# Recognizing a mixed surface on a heme oxygenase

A surface that sets oily side chains among charged ones asks two things of a partner: it must cover the nonpolar groups, yet leave nearby charges with either water or a counter-charge. A site on a heme oxygenase from Roseobacteraceae posed this problem for a 65-residue minibinder.

Target sequence: MSMMEIAVKENLRFRHALRKAVQADHDATERVFARFDQEGTRHLSWFLAAQRAGLWALYESCGNRDRLLCGPALIDLIERLDFDLAIEDVRPRSLEPDCVLDCLAVDYLVLGSRLGTEAIRRKHFAEVPREQIPTYFLAGSDGRLWKKHCDALDGIAPGSSRARRIFEDTRKGFALFERAAAAQDSPG

Starting binder: SLSPEEQLLEILAIFREDLAKGDPDEVFEEYLKFLDKIKDGYPKDAVDYLVGKIKKLKKEEVARR

A model of the two together, with the target as the first chain:
């Protein structure tokens, strides 16, 4: 019996069942990026390259980009990362995705990551002059988009085929981020 | 046509060339004044990050000489 099927039996909303079901994937991705969070800004260029590769892979994997709630925000983040990396003279290694992802899975990963990014900004850049802060960390966050995303997830029946697809694709999305980060460690 | 960000990166490239050839203090002040004049036509965050890079490059060039 899948985690989603158990969630239906226990009357959990899909959004809450999804978050519980992917917690291990989220934690694994955080461990990959712990290098930057724990060791400060000396891994900044690696972090930016990994984020750029991961976000682009999510964008390229989305089967219906017109349906992305995060679409404009995702493009803005990628453009900021491209600029920041060019300033740093860093060329990220590209990751070519091999899957097609439901747009709500992509929205979950992109919009859901913004709190973590704000926490990183606050930890490492709070007392830093704006001139030393990569533009990626200064991207606006729209809480209305997160709420709109949560409302969309709350509309998904937990036992539906779409719920299963979103769950599977969210896990694939976390895996893409891990692979994107690993690609930045590879010799050319 | 170039995006605002691409235009800023071209300015950085020209700064590197001028910094290598000229007096670091004069080139630095020239480019700071130029960026200040045009900044309203560009994303604020991007101009700020570019200025930060220019400061680093100037500092490195002075130390190298």
């Amino acid at each position: 019996m899948s985690m989603m099927e158990i969630a239906v039996k226990e009357n959990l909303r899909f959004r809450h069942a999804l978050r519980k079901a992917v917690q291990a994937d989220h934690d694994a991705t955080e461990r990959v990026f712990a290098r930057f969070d724990q060791e400060g800004t000396r891994h900044l260029s690696w972090f930016l390259a990994a984020q750029r590769a991961g976000l682009w892979a999510l964008y390229e994997s989305c089967g219906n980009r017109d349906r992305l709630l995060c679409g404009p925000a995702l493009i803005d983040l990628i453009e900021r990362l491209d600029f920041d990396l060019a300033i740093e003279d860093v060329r990220p290694r590209s990751l070519e995705p091999d899957c097609v992802l439901d747009c709500l899975a992509v929205d979950y990963l992109v919009l859901g990551s913004r709190l973590g990014t704000e926490a990183i900004r606050r930890k490492h850049f709070a007392e830093v002059p704006r001139e030393q802060i990569p533009t990626y960390f200064l991207a606006g966050s729209d809480g209305r988009l997160w709420k709109k995303h949560c409302d969309a997830l709350d509309g998904i029946a937990p036992g539906s085929s779409r719920a299963r697809r979103i769950f599977e694709d969210t896990r694939k999305g976390f895996a893409l981020f891990e692979r994107a980060a690993a690609a930045q460690d590879s010799p050319g | 046509s170039l995006s605002p960000e691409e235009q800023l990166l071209e300015i950085l490239a020209i700064f590197r060339e001028d910094l290598a050839k000229g007096d670091p203090d004069e080139v630095f002040e020239e480019y700071l004044k130029f960026l200040d004049k045009i900044k309203d036509g560009y994303p604020k965050d991007a101009v700020d990050y570019l200025v930060g890079k220019i400061k680093k490059l100037k500092k490195e060039e002075v130390a190298r000489r």

The site combined the target's nonpolar F83, A86, I87 and L138 with the basic R80 and R130 and the acidic E79, D84, E88, D89 and E131. The binder met it with helices 1 and 3. Every residue named below with a number under 66 belongs to the binder, and the rest belong to the target.

All structures here were computed, and the outcomes rest on predictions about the interface rather than on measured affinities. Each candidate was made from the best design so far and compared with it.

## The middle of helix 3

The first candidate combined D45S and A46G. In the binder, D45 formed salt bridges with the target's R80 and R130 and rested against T135 and L138, while A46 touched F83. The pair was predicted to make the binder far inferior to the starting design, and was discarded. No reliable binding arrangement emerged. Serine cannot supply the charge that paired with the two arginines, and glycine both removes a methyl group and tends to loosen a helix, so either could have been responsible.

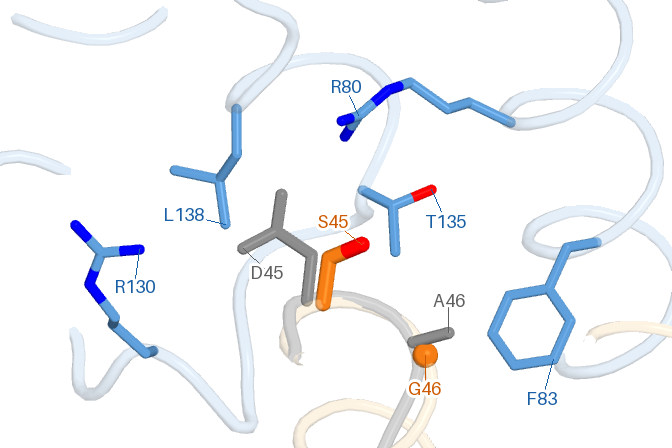
D45S and A46G laid onto the earlier design's pose near R80, F83 and R130, with old side chains in gray, new ones in orange and target residues in blue. Each close-up shows one of several predicted models, with close polar atoms joined by dashes; the text counts only contacts that most of the models share.

Next came D48N with Y49H. D48 lay against the target's E131, while Y49 spread across F83, D84, I87, Q132, I133 and P134 and hydrogen-bonded to E88. This variant was expected to bind much more weakly, and was set aside. Its placement on the target was too uncertain to assign contacts. Histidine is smaller and more polar than tyrosine and probably could not span the same surface, although D48N may have contributed.

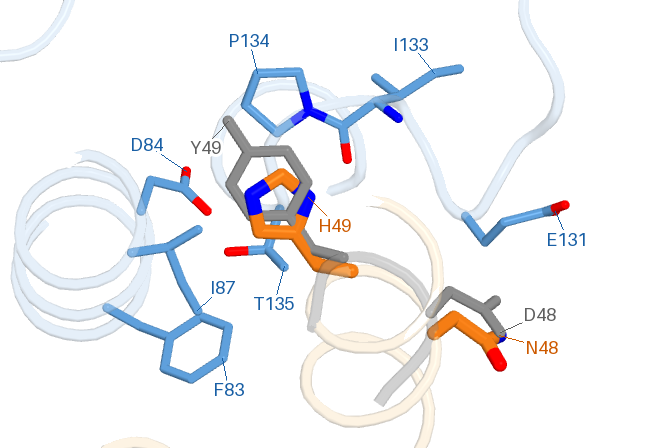
Y49H and D48N beside the target's F83, I87, E131 and P134.

L50F enlarged a binder leucine that only grazed the target's F83 and I87. In the prediction it came out ahead of the starting design, and it was carried forward. The new ring merely brushed I87, while the binder's K55 gained packing against E131. These contacts did little to explain the gain; a small adjustment in the seating of helix 3 was one possibility.

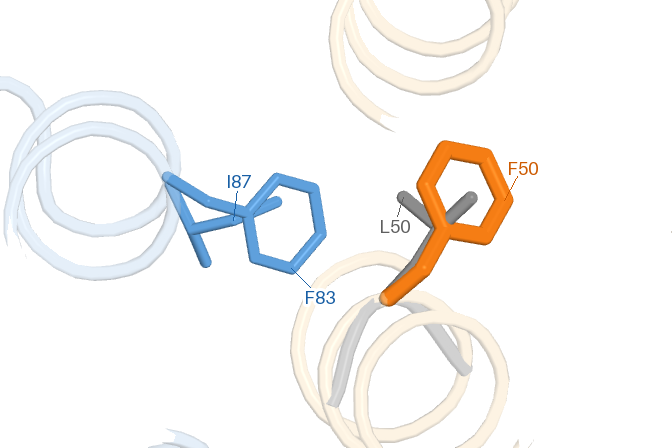
L50F with the target's F83 and I87.

F34Y and A46S were then added together. F34, in helix 2, had no persistent contact with the target, and A46 touched F83. The pair helped predicted binding, and both substitutions joined F50 in the best design so far. Y34 stayed out of the interface, and S46 touched F83 as alanine had. Each gained a hydroxyl group, but the contacts revealed neither which mattered nor why.

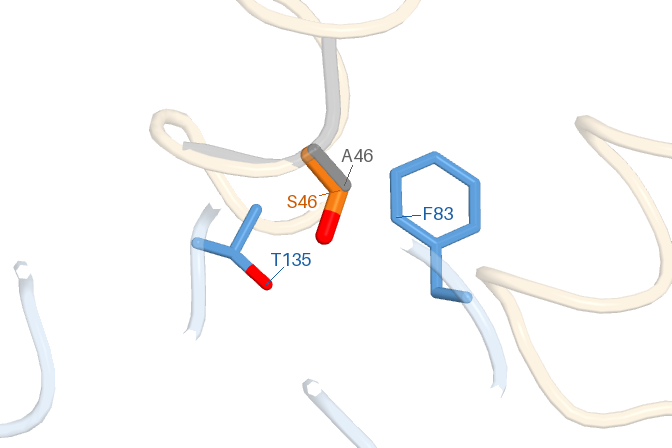
A46S near the target's F83 and T135.

## Around the target's F83

E5F with Y49I altered both contact helices. The binder's E5 lay against F83, and Y49 held its broad patch and its hydrogen bond to E88. The substitutions were predicted to leave the binder far inferior to the best design so far, and neither was kept. The complex could not be modelled with confidence. Isoleucine is nonpolar but lacks tyrosine's flat face, reach and hydroxyl, which suggested that oiliness alone was insufficient at position 49. The effect of E5F could not be separated.

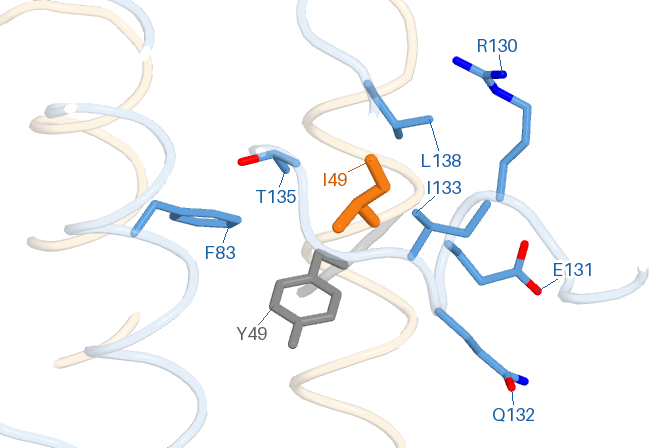
Y49I among the target's F83, Q132, I133 and T135.

Another candidate paired E5D with K53V. E5 packed against F83. The binder's K53, at this stage, lay along the target's I87, hydrogen-bonded to its backbone and formed a salt bridge with D89. Much weaker binding was predicted, and the variant was dropped. It found no dependable position on the target. Both substitutions shortened a side chain, plausibly uncovering F83 and I87. Valine also lacks lysine's charged tip, and both new residues suit helices less well than those they replaced.

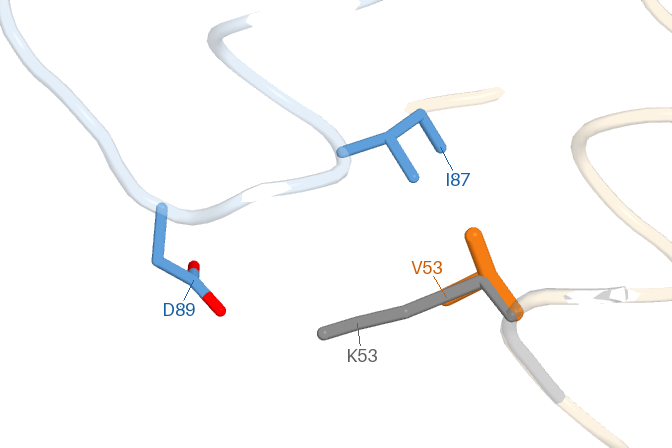
K53V laid onto the earlier design's pose, next to the target's I87 and D89.

S46Y was tried with F50L, which restored the original leucine. S46 touched only the target's F83, and F50 skimmed I87. This candidate came out ahead in the modelling and became the best design so far, now carrying Y34 and Y46. The new tyrosine packed against R80, F83 and T135, while L50 again grazed F83 and I87. The binder's E5 also sat close to the like-charged E79. An aromatic ring can lie against both a phenylalanine and an arginine, so the wider coverage by Y46 was the likelier source of the gain, though it was not tested alone.

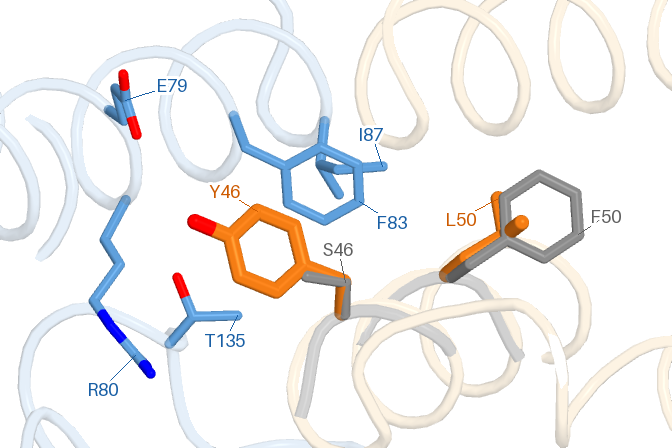
S46Y and F50L with the target's R80, F83, I87 and T135.

E5K was then combined with Y46S. E5 lay on the target's F83 near E79, and Y46 covered R80, F83 and T135. Together the substitutions greatly hindered predicted binding, and they were rejected. The binder adopted a different pose, with K5 against F83 and T135 and S46 touching only F83. Losing the tyrosine's coverage may have let it shift, but this candidate could not separate that from the charge reversal.

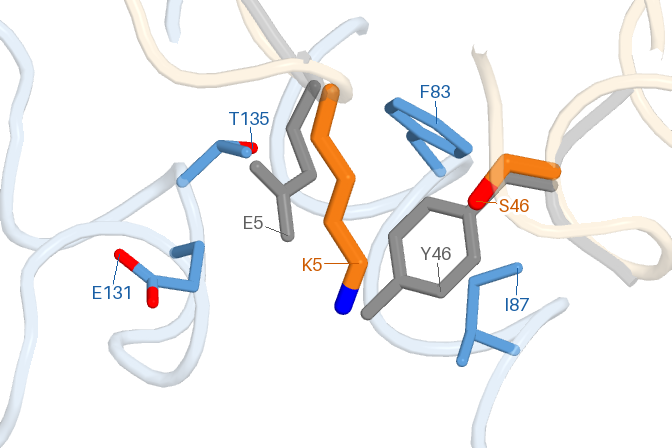
Y46S and E5K near the target's F83, I87 and T135, with the old binder laid onto the new pose.

Y46L with K55Y replaced the tyrosine on R80, F83 and T135 and a lysine that formed a salt bridge with the target's E131. The result was modelled as far inferior to the best design so far, which stayed in place. L46 kept F83 and T135 but lost R80, Y55 made no lasting contact, and the binder's D48 sat close to the like-charged E131. The cost may have come from reduced coverage, from trading attraction for repulsion at E131, or from both.

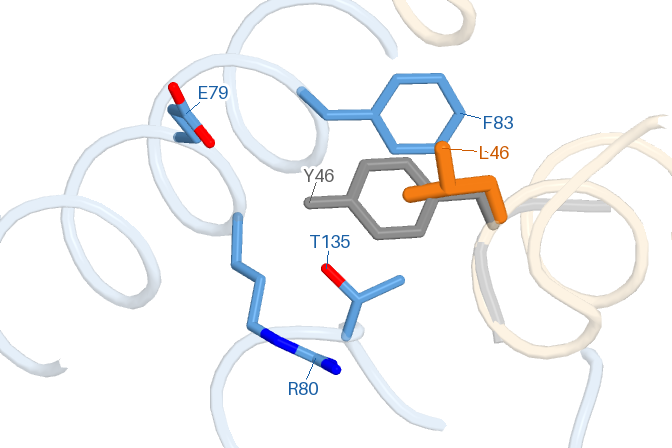
Y46L beside the target's R80, F83 and T135.

L8S changed a single leucine in helix 1, one that packed against the target's F83. This variant was expected to bind far more weakly and was not retained. S8 only grazed F83 and I87, and the neighboring L9 lost its packing on both. Y46 gained a hydrogen bond to the backbone of E79, and E5 no longer sat near that residue's charge, but these changes evidently did not compensate. L8 appeared to help seat helix 1 on the nonpolar patch.

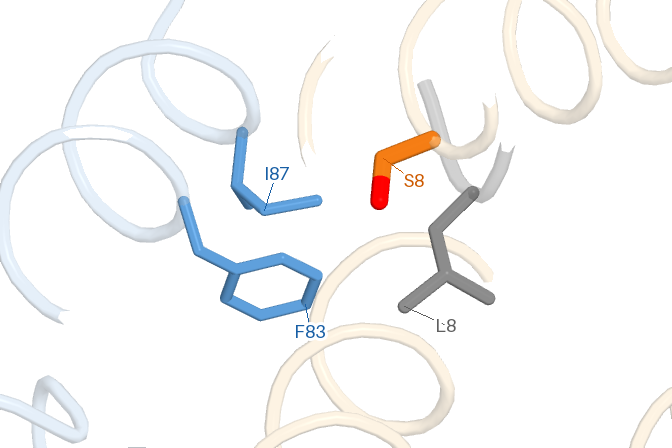
L8S near the target's F83 and I87, with the old binder laid onto the new pose.

## The charged rim

R16L and D48Q each removed a charge. R16 formed a salt bridge with the target's D89, and D48 lay against R130 and E131. The candidate fell far behind the best design so far in the prediction and was discarded. L16 had no regular partner, while Q48 kept its packing and added a hydrogen bond to R130. The binder's L12 and L50 packed against I87, but V51 left E131, and K53 lost its links to D89 and the I87 backbone. Leaving D89 without either positive partner was a plausible cause, although D48Q could not be excluded.

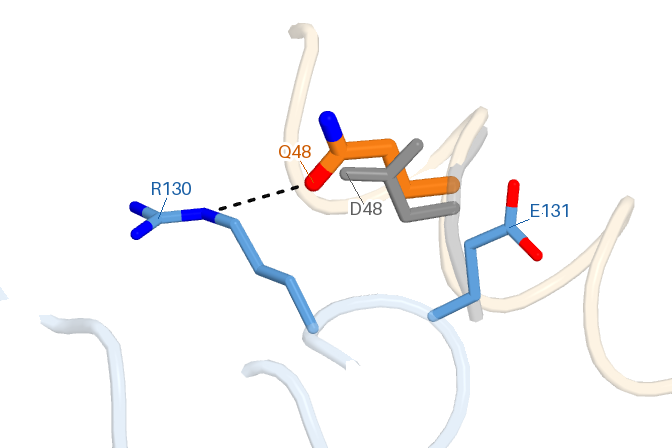
D48Q with the target's R130 and E131.

A13K with R16K placed lysines at a position with no stable target contact and at the one paired with D89. The pair was about neutral for predicted binding and was not adopted. K13 remained clear of the target, and K16 preserved the salt bridge. Position 16 seemed to need a positive charge more than arginine's particular shape.

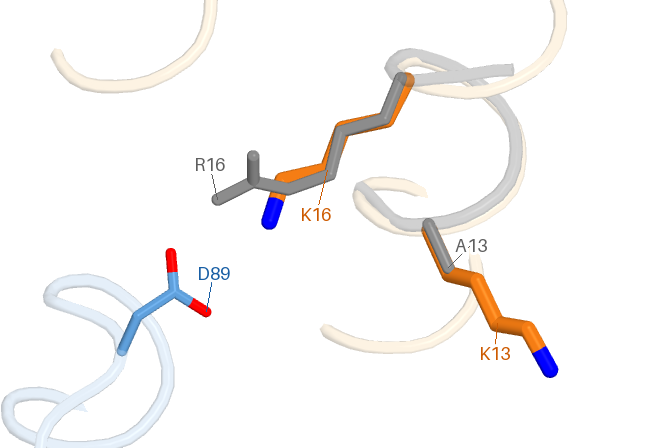
R16K and A13K with the target's D89.

E5K was also examined alone, reversing the charge of the residue that lay on F83 near the target's E79. It left the binder roughly on par with the best design so far in computed binding, so E5 stayed. K5 still packed against F83 and formed a salt bridge with E79, while K53 lost its bridge to D89. One ion pair may have offset the other, and exposed pairs often contribute little in water. The result pointed to Y46S as the main liability when the two had been combined.

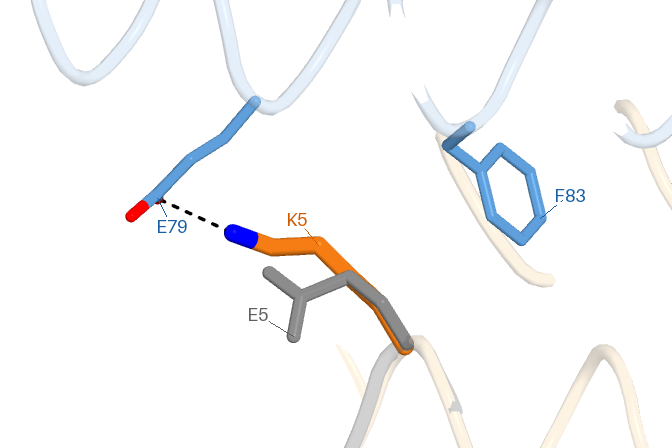
E5K beside the target's E79 and F83.

## Along helices 1 and 3

L8Q with L9N put amides in place of two leucines. Both leucines touched the target's F83, and L9 also covered A86 and I87. Far weaker binding was predicted, and the leucines were kept. The variant had no convincing bound pose. Amides give up hydrogen bonds to water when buried, and this patch probably offered little in return, consistent with the result for L8S.

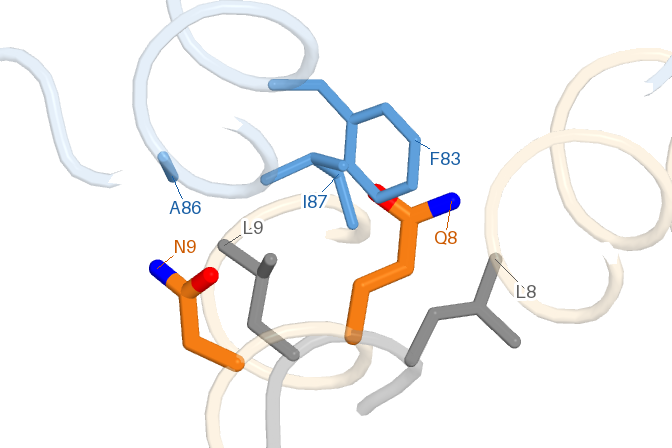
L9N and L8Q laid onto the earlier design's pose, near the target's F83, A86 and I87.

L32M was paired with D48S. L32, in helix 2, made no sustained target contact, and D48 rested against R130 and E131. The candidate came out about level in the modelling and did not replace the best design so far. M32 stayed away from the target, S48 hydrogen-bonded to the backbone of E131, and K53 lost its bonds to D89 and the I87 backbone. Neither the charge at position 48 nor those K53 bonds appeared essential, with R16 still present.

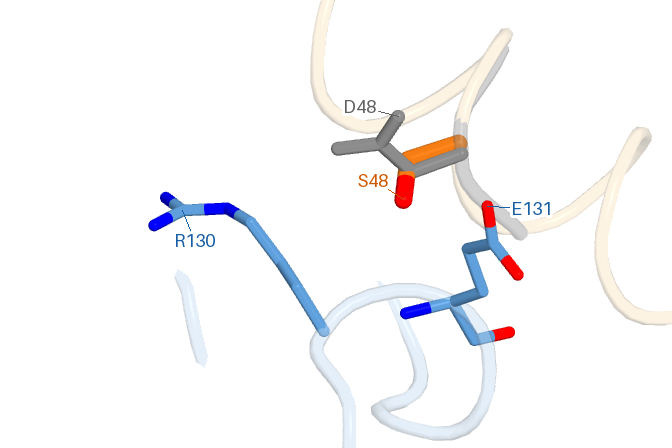
D48S with the target's R130 and E131.

A13K alone changed a helix 1 alanine that had no consistent contact with the target. It made little difference to predicted binding and was not carried forward. The lysine found no partner either, presumably remaining in water.

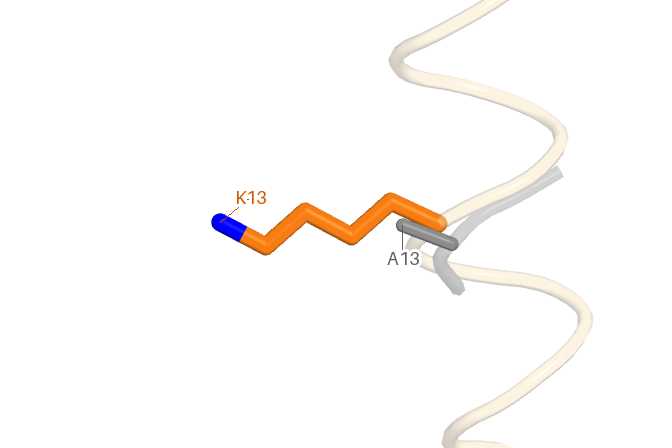
A13K, with no target residue close enough to be drawn.

Y49N with L50V shrank adjacent residues of helix 3. Y49 covered the patch between the target's F83 and P134 and hydrogen-bonded to E88, whereas L50 lightly touched F83 and I87. The pair was predicted to make the binder far inferior to the best design so far, and was rejected. No trustworthy complex was obtained. Asparagine probably left much of the patch bare. All three replacements of Y49 had now lost a confident pose, although each came with a second substitution.

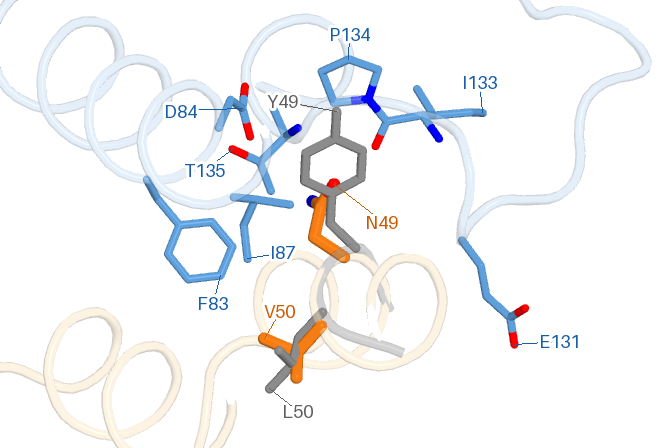
Y49N and L50V laid onto the earlier design's pose, among the target's F83, I87, I133 and P134.

## What this target wants from a binder

The best design overall came from the S46Y and F50L candidate and differed from the start only by F34Y and A46Y. Its interface was modelled with confidence, and its predicted binding was far better than the starting design's.

Final binder: SLSPEEQLLEILAIFREDLAKGDPDEVFEEYLKYLDKIKDGYPKDYVDYLVGKIKKLKKEEVARR

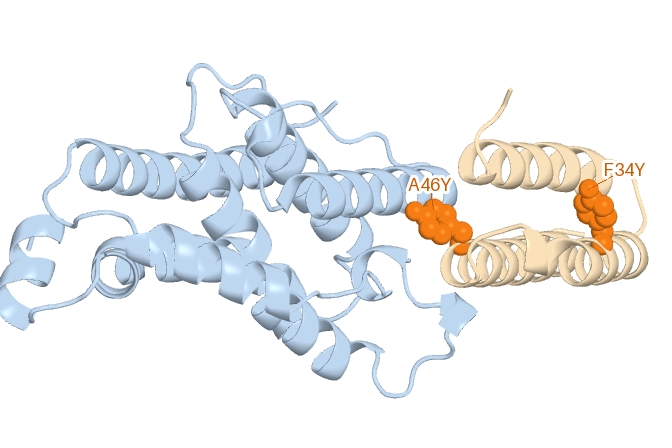
The final complex, with the target in pale blue, the binder in pale orange and side chains that differ from the start as orange spheres.

The predictions favored generous coverage of the target's F83 and I87. On the binder, that meant leucines at 8 and 9, a tyrosine at 46 reaching R80 and T135, and a tyrosine at 49 spanning the patch and bonding to E88. Around this core they favored an acid at 45 facing R80 and R130, arginine or lysine at 16 facing D89, and lysines at 53 and 55 beside I87 and E131. The evidence was most direct for L8; most other preferences were inferred from paired substitutions.

Position 5 accepted a long side chain of either charge, 48 accepted serine, and 13 and 32 tolerated the changes tried. The predictions argued against small or polar replacements on the nonpolar patch, against giving up either interface tyrosine, and against leaving the target's R80, R130, D89 or E131 without an opposite charge nearby.